The target is an HTH cro/C1-type domain-containing protein, named for its helix-turn-helix fold, and the sequence used may be just one domain of it. The binder is an antibody Fv.

Target: MARSRNRTYSRYTQHALNLLGSLLRASRIERKVSTQALAERAGISRDLLYRIEKGDPRCEIGVVFELAAILGVSLFEPDVGALQKHGREIEDRLTLLPKTVHAPRDEVKDDF

Starting design: VH: EVKLVESGGGLVQPGGSLKLSCAASGITFSDYAMSWVRQTPEKRLEWVAYISSSDGAKYYPDTVKGRFTISRDNAKNSLYLQMSSLRSEDTAMYYCAREGSGGSDDRGMDVWGAGTTVTVSS VL: DIQMTQSPSSLSASLGGKVTITCKASQDIVDDLAWYQHKPGKGPRLLIQYANKLLPDIPSRFTGSGSGRDYSFSISNLEPEDIAIYYCLQYDDLFTFGGGTQLEIK

Folding the sequences together gives this model.
Amino acid sequence: MARSRNRTYSRYTQHALNLLGSLLRASRIERKVSTQALAERAGISRDLLYRIEKGDPRCEIGVVFELAAILGVSLFEPDVGALQKHGREIEDRLTLLPKTVHAPRDEVKDDF
Amino acid sequence: EVKLVESGGGLVQPGGSLKLSCAASGITFSDYAMSWVRQTPEKRLEWVAYISSSDGAKYYPDTVKGRFTISRDNAKNSLYLQMSSLRSEDTAMYYCAREGSGGSDDRGMDVWGAGTTVTVSS
Amino acid sequence: DIQMTQSPSSLSASLGGKVTITCKASQDIVDDLAWYQHKPGKGPRLLIQYANKLLPDIPSRFTGSGSGRDYSFSISNLEPEDIAIYYCLQYDDLFTFGGGTQLEIK
């Protein structure tokens, strides 16, 4: 029995997913990689690859990032070192942010 | 042995509705994406619907989009095609077909039924 | 939308001969091409996928070749059982069949 979900996404989100799927497909074709070859290399079905290339929002983010890595599509940064550097910069910013974003107040009314 | 058996074809008037069924045996049905493909009287093959093995992705060509709905019941090992607003050009032999399950064993539509005939005639 | 143009629409050939069927895609499909044989009363039979990979139990006298947009399918040493309609299928972006080729033995 298929799981039912009542999730809707904004137009912006759906356009971004379509763009990402199209970018992955365009990169695959430019590199002369068939759907069968890419799916095999990523350890996924062609069914899942079709869904990702069509912008389906239910696909695992880890698979999407792995396809981008295989195809040389930069999501955030071009390599692991650049990802690590940017990650350290974000961690440094987090240490400078307030530990609590909102003042102490009576927002815990669902503590019932 | 893997087997797909279509049923539910028949004669319908234009504008009518019909629901096709496909019973699968000999496989773990829920692992496979499934398609419906039709052969016209002119002997052209046309893909008409695809349903993912997982939660709900469905694809259709523009020729049937909005009129045909593919669905599946994994507990019954069954695939369905609900057809509505039928037109004379929908007259065809309708086949269900299994898509590949993934990985190194991924094959295209490799198992087909023998088909069920739909005739749309005024 | 990927269109597939299959040629010729029909063929006649002698037993023991060789025939070649072609399919042209409207855009690069990167070897995502299959060949099917269809006989009356049965569902289509998958012969070749990934342009040139024969499925198990398909005789080696069936061959596929090509790349990019242009693909070919050949049957050598024709036998009476080869009388059928043959179709290409692209599966790079959903599915599009070629128009089909009816093979007859003269």

The site spans helices and their connecting loops, from Arg25 to Arg58 of the target, and is rich in arginine and lysine. Antibody residues are marked VH or VL and numbered sequentially along each chain; unmarked residues are the target's. Nothing here is measured in a laboratory: the structures are predicted, and each effect is judged from a model's assessment of the interface. The starting design is the first running best.

Trial 1 combines VH S53H and G102S with VL V30L. VH Ser53 in CDR-H2 hydrogen-bonds to Asp47, VH Gly102 in CDR-H3 grazes Ile44 and Ser45, and VL Val30 in CDR-L1 rests on Ile29 and the Lys32–Ser34 loop. The variant is far less likely to bind, by the model, which finds no reliable pose. Every replacement is larger, so crowding is plausible.

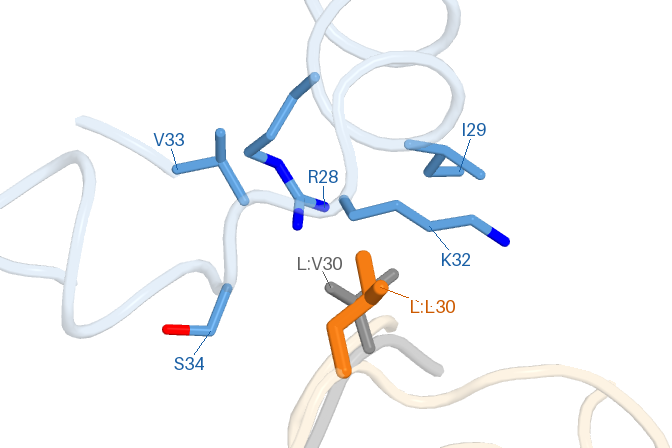
VL V30L beside Ile29, Lys32, Val33 and Ser34, with the old side chain gray, the new one orange and target residues blue. Throughout, dashed lines are the polar contacts of just the one model drawn; the discussion ignores those that don't recur across predictions.

Trial 2 stays within CDR-H3, with VH G102Y, D106T and R107I. Besides the glycine, it replaces VH Asp106, which forms a salt bridge with Arg46, and VH Arg107, which brushes that residue. The set is predicted to be neutral and is not kept. The tyrosine lies against Gly43 and Ser45, the threonine has no lasting contact, and the isoleucine only skims Arg46. The salt bridge seems either dispensable or offset by the other changes.

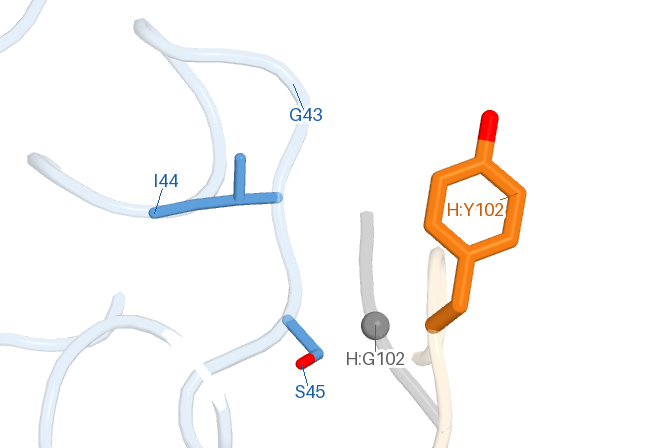
VH G102Y with Gly43, Ile44 and Ser45.

In trial 3, VH S52T and G102A accompany VL D92E and D93Y. VH Ser52 hydrogen-bonds to Asp47, and the glycine lies near Ser45. In CDR-L3, VL Asp92 pairs with Arg25 and Arg28, and VL Asp93 with Lys54. The predicted effect is strongly deleterious, and no dependable complex emerges. Lengthening one acid and removing its neighbour may spoil the fit to these basic residues.

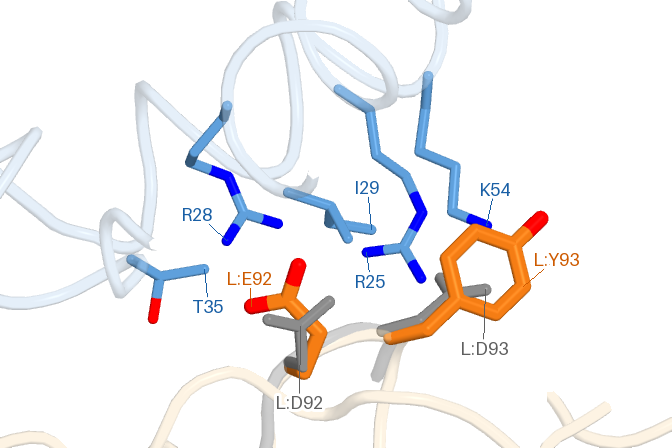
VL D92E and D93Y, laid onto the earlier pose, with Arg25, Arg28 and Lys54.

Trial 4 makes VH S53N, Y59G and G103I, at residues that respectively bond to Asp47, lean on Lys54 and graze Ile44. Binding becomes much less likely, by the model, and the placement is uncertain. Glycine removes an aromatic surface from the lysine, while asparagine may not reproduce the serine's short hydrogen bond; either could contribute.

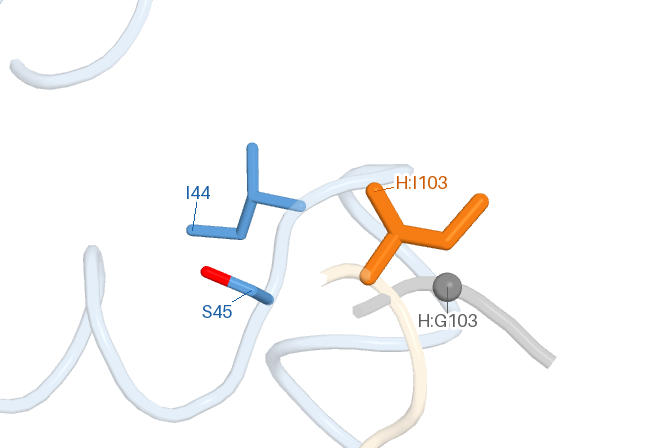
VH G103I, laid onto the earlier pose, near Ile44 and Ser45.

Trial 5 brings together VH A33L, G56L and G102Y with VL Q27N. VH Ala33 in CDR-H1 sits against Asp47, while the other three lightly touch Arg58, Ile44 and Ser45, and Arg25, respectively. These edits are predicted to be highly deleterious, leaving no trustworthy pose. Since VH Tyr102 is tolerated in trial 2, suspicion falls on the others, perhaps a leucine crowding Asp47.

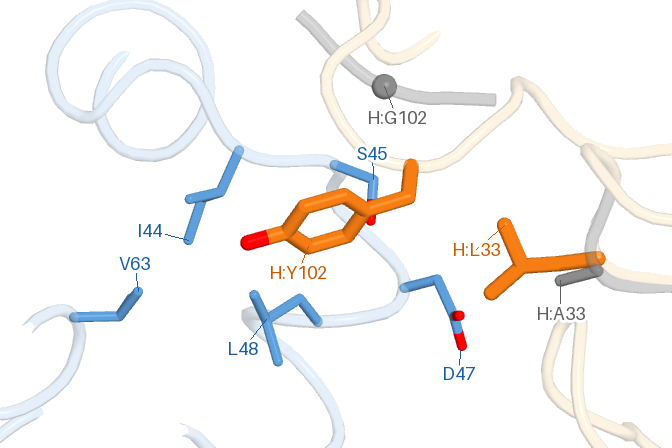
VH G102Y and A33L, laid onto the earlier pose, with Ile44, Ser45 and Asp47.

Trial 6 joins VH S101G, D106L and R107V to VL Y50R. VH Ser101 grazes Ser45, VH Asp106 pairs with Arg46, VH Arg107 brushes it, and VL Tyr50 in CDR-L2 rests on Ser34. The variant is more likely to bind, by the model, and becomes the running best. VH Val107 now fits against Gln36 and Arg46, and VL Arg50 lies along Gln36 to form a salt bridge with Glu40. The glycine and leucine touch little, and VL Gln27 gains a hydrogen bond to Arg25. Moving positive charge away from Arg46 and toward Glu40 plausibly helps, although no edit is isolated.

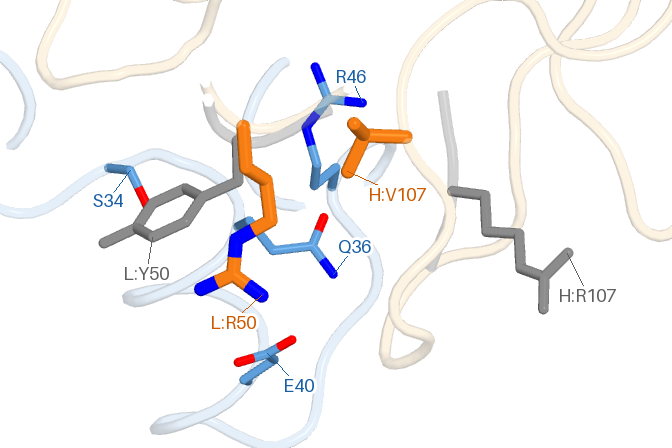
VL Y50R and VH R107V among Ser34, Gln36, Glu40 and Arg46.

Trial 7 applies VH A33L, Y50S and S53W with VL D92A. All three VH residues contact Asp47, VH Tyr50 also meets the target's Tyr50, and VL Asp92 pairs with Arg25 and Arg28. The prediction is severely deleterious, with no credible docking. Reshaping the pocket around Asp47 while deleting the arginines' partner probably disturbs both regions at once.

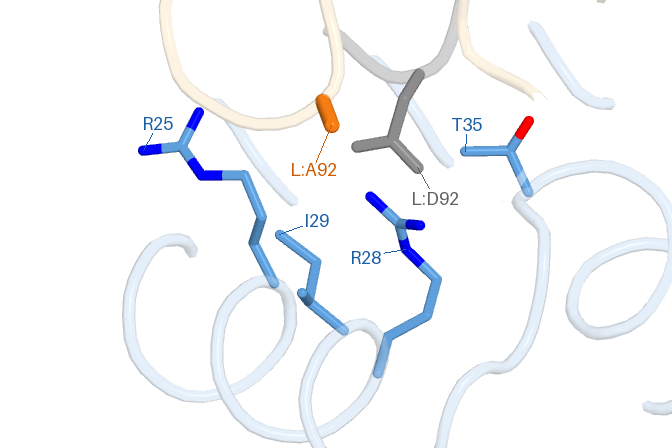
VL D92A with Arg25, Arg28, Ile29 and Thr35.

Trial 8 introduces VH A57F and V107R with VL R50Y and D92N. VH Ala57 touches Arg51, VH Val107 meets Gln36 and Arg46, VL Arg50 pairs with Glu40, and VL Asp92 with Arg25 and Arg28. By the model, this design is much less likely to bind. The phenylalanine reaches Arg51 and Asp56, but VH Ser54 loses its bond to Arg51. The restored VH arginine makes a backbone hydrogen bond with Arg46, and the restored tyrosine covers Ser34 and Gln36. VL Asn92 bonds to Arg25 without a charge, so lost salt bridges on VL may explain part of the decline.

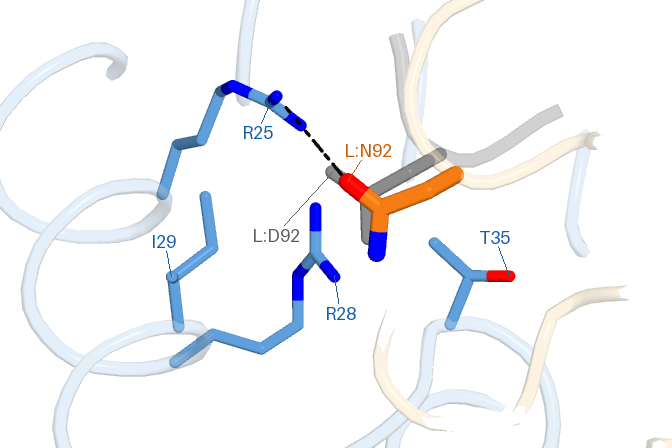
VL D92N beside Arg25 and Arg28.

Trial 9 consists of VH D105E with VL Q27N and D28T. VH Asp105 skirts Gln36, VL Gln27 bonds to Arg25, and VL Asp28 touches Ile29 while pairing with Lys32. The edits are predicted to be strongly deleterious. The glutamate and asparagine hold no stable contact, and the threonine keeps only Ile29. Salt bridges from VL Asp32 to Arg28 and VL Arg50 to Glu40 also vanish, suggesting a wider loosening of VL.

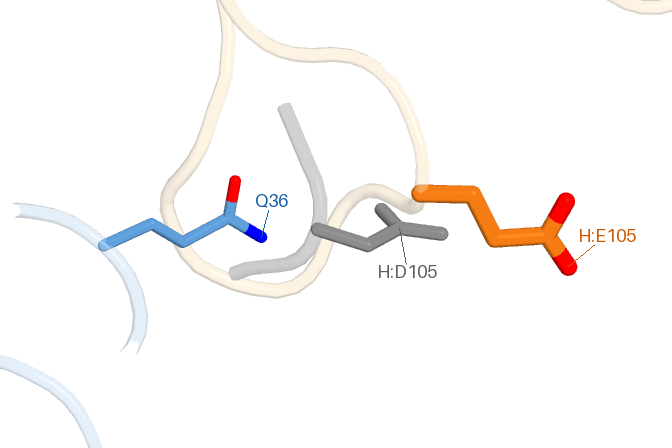
VH D105E near Gln36.

Trial 10 tests VH G102N and V107D with VL V30N and L94W. The glycine now has no regular partner; VH Val107 lies on Gln36 and Arg46, VL Val30 on Ile29 and the adjoining loop, and VL Leu94 on Lys54. The model rates binding far less likely and cannot settle on a pose. Polar replacements for both valines may sacrifice close nonpolar packing, and tryptophan may be too large.

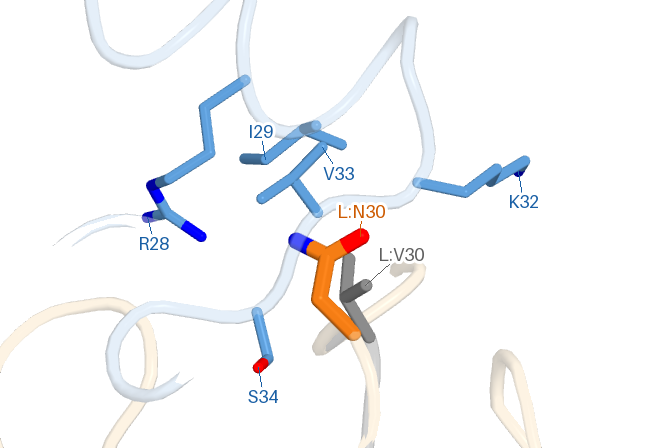
VL V30N, laid onto the earlier pose, with Ile29, Lys32, Val33 and Ser34.

Trial 11 couples VH Y59A and G102N with VL Y91P and L94I. VH Tyr59 and VL Leu94 flank Lys54, the glycine is free, and VL Tyr91 lies against Arg46 while making a backbone hydrogen bond with the target's Tyr50. A large deleterious effect is predicted, and the complex is poorly defined. Losing both aromatic rings probably strips away packing, and proline may distort CDR-L3.

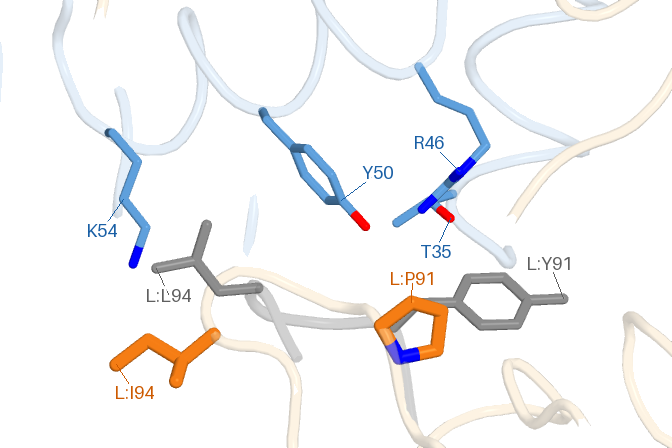
VL Y91P and L94I, laid onto the earlier pose, with target Arg46, Tyr50 and Lys54.

Trial 12 uses VH V107N and G108D with VL D28M. The valine contacts Gln36 and Arg46, the glycine grazes Arg46, and the aspartate meets Ile29 and Lys32. The result is less likely to bind, by the model. VH Asn107 hydrogen-bonds to Arg46, but VH Asp108 finds no partner and the methionine makes only glancing contact. The pose shifts, taking VH Ala33 and Tyr50 off Asp47 and bringing VH Asp55 near its like charge, which may outweigh the new bond.

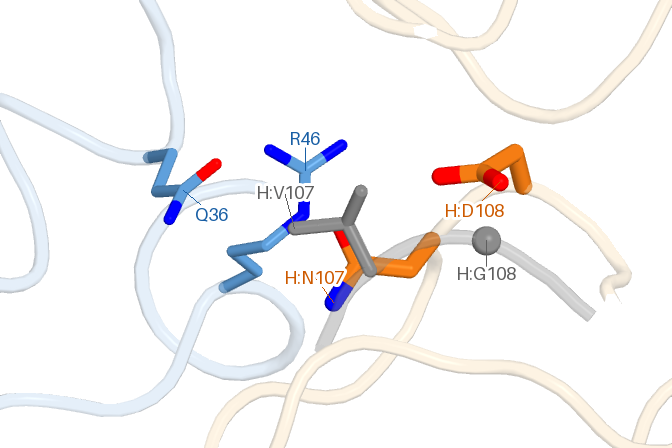
VH V107N and G108D with Gln36 and Arg46.

In trial 13 the edits are VH S52G, S54D and L106F with VL L94R. The serines bond to Asp47 and Arg51 respectively, VH Leu106 brushes Gln36, and VL Leu94 rests on Lys54. The combination is predicted to be very deleterious, and yields no convincing pose. Repulsion is a possible cause, since it could put an acid near Asp47 and an arginine against Lys54.

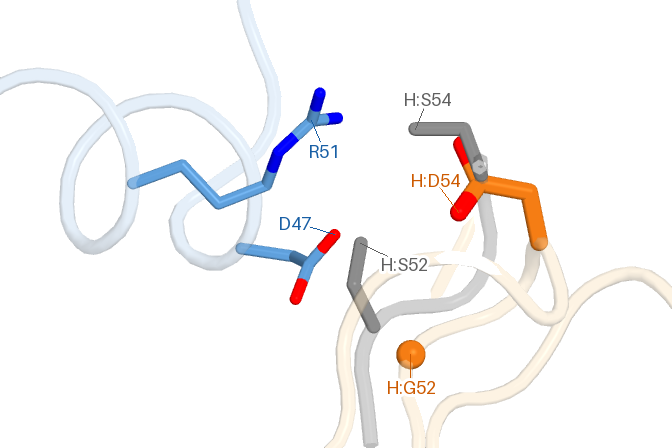
VH S54D and S52G beside Asp47 and Arg51.

Trial 14 makes VH K58T with VL D32E and R50Y. VH Lys58 has no persistent contact, VL Asp32 pairs with Arg28 and bonds to Thr35, and VL Arg50 meets Gln36 and Glu40. The model makes this variant less likely to bind. The threonine stays free, the glutamate holds Thr35 and reaches the Gln36 backbone but misses Arg28, and the tyrosine keeps only Gln36. The lost charge pairs are a likely cost, suggesting that an acid's length matters as well as its charge.

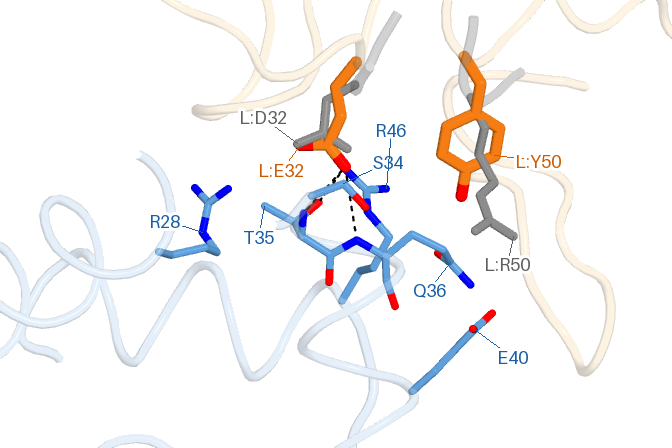
VL D32E and R50Y with Arg28, Thr35, Gln36 and Glu40.

Trial 15 combines VH S52T and L106T with VL V30P. VH Ser52 bonds to Asp47, VH Leu106 brushes Gln36, and VL Val30 covers Ile29 and Lys32 through Ser34. The set is predicted to be beneficial and becomes the running best. VH Thr52 nestles against Asp47 and Arg51, VH Thr106 is free, and the proline keeps all the valine's partners except Ser34. VH Ser54 gains a backbone bond with Asp47, VH Asp55 a salt bridge with Arg58, and VH Tyr59 contact with Arg51, while the VH Tyr50–Asp47 and VL Asp28–Lys32 links lapse. A better-seated CDR-H2 may be responsible, which would suggest that S52T's companions cause the decline in trial 3.

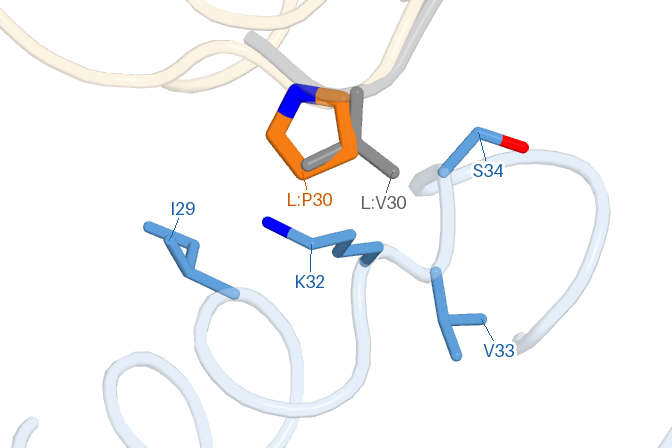
VL V30P against Ile29, Lys32, Val33 and Ser34.

Trial 16 applies VH T52S with VL P30V, R50Y and D92S. The threonine touches Asp47 and Arg51, the proline Ile29 and its adjoining loop, and the arginine now only Gln36, while the aspartate pairs with Arg25 and Arg28. Binding is less likely, by the model. VH Ser52 and VL Val30 recover their earlier contacts, VL Tyr50 bonds to Gln36, and VL Ser92 bonds to Arg25 but leaves Arg28. Losing this acid, along with the recent VH Ser54 and Asp55 gains, probably accounts for the drop.

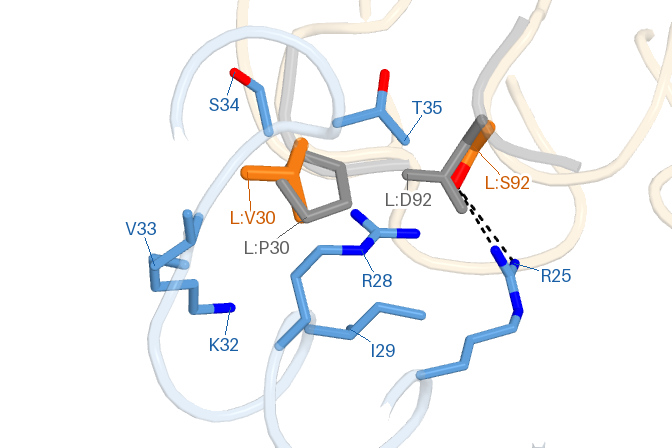
VL D92S and P30V with Arg25, Arg28, Ile29 and Lys32.

The overall best is the design from trial 15, carrying VH S52T, S101G, D106T and R107V with VL V30P and Y50R. It has a confidently predicted interface and is far more likely to bind than the start, by the model.

Final design: VH: EVKLVESGGGLVQPGGSLKLSCAASGITFSDYAMSWVRQTPEKRLEWVAYITSSDGAKYYPDTVKGRFTISRDNAKNSLYLQMSSLRSEDTAMYYCAREGGGGSDTVGMDVWGAGTTVTVSS VL: DIQMTQSPSSLSASLGGKVTITCKASQDIPDDLAWYQHKPGKGPRLLIQRANKLLPDIPSRFTGSGSGRDYSFSISNLEPEDIAIYYCLQYDDLFTFGGGTQLEIK

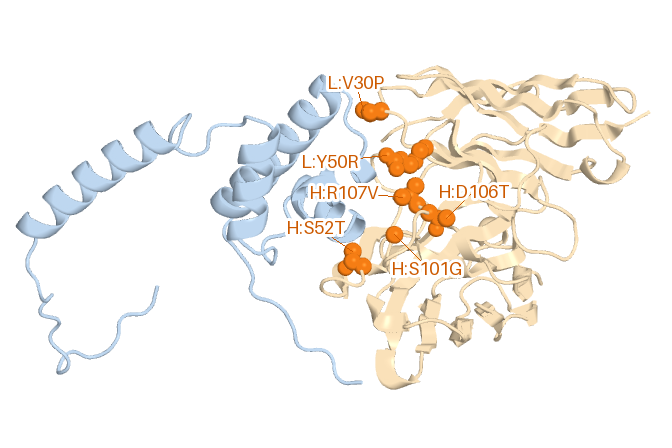
The whole final complex, with the target pale blue, the binder pale orange and side chains that differ from the start as orange spheres.

Because the edits come in groups, the preferences of single positions remain inferences. The predictions favor short acids facing the basic residues: VL Asp92 at Arg25 and Arg28, VL Asp32 at Arg28, and VL Asp93 at Lys54, with VH Asp55 at Arg51 and Arg58 and VH Glu99 at Arg46. Around Asp47 they favor small side chains, namely alanine at VH 33, threonine at VH 52 and serines at VH 53 and 54. Packing comes from tyrosines at VH 50, VH 59 and VL 91, leucine at VL 94, and compact nonpolar residues at VL 30 and VH 107. Arginine at VL 50 suits the Gln36 region, although its bridge to Glu40 does not persist, and VH 106 needs no acid. The changes to avoid, by the model, are bulk around Asp47, removal of the interface tyrosines at VH 50, VH 59 and VL 91, like charges placed together, and neutralizing or lengthening the aspartates that face Arg25 and Arg28.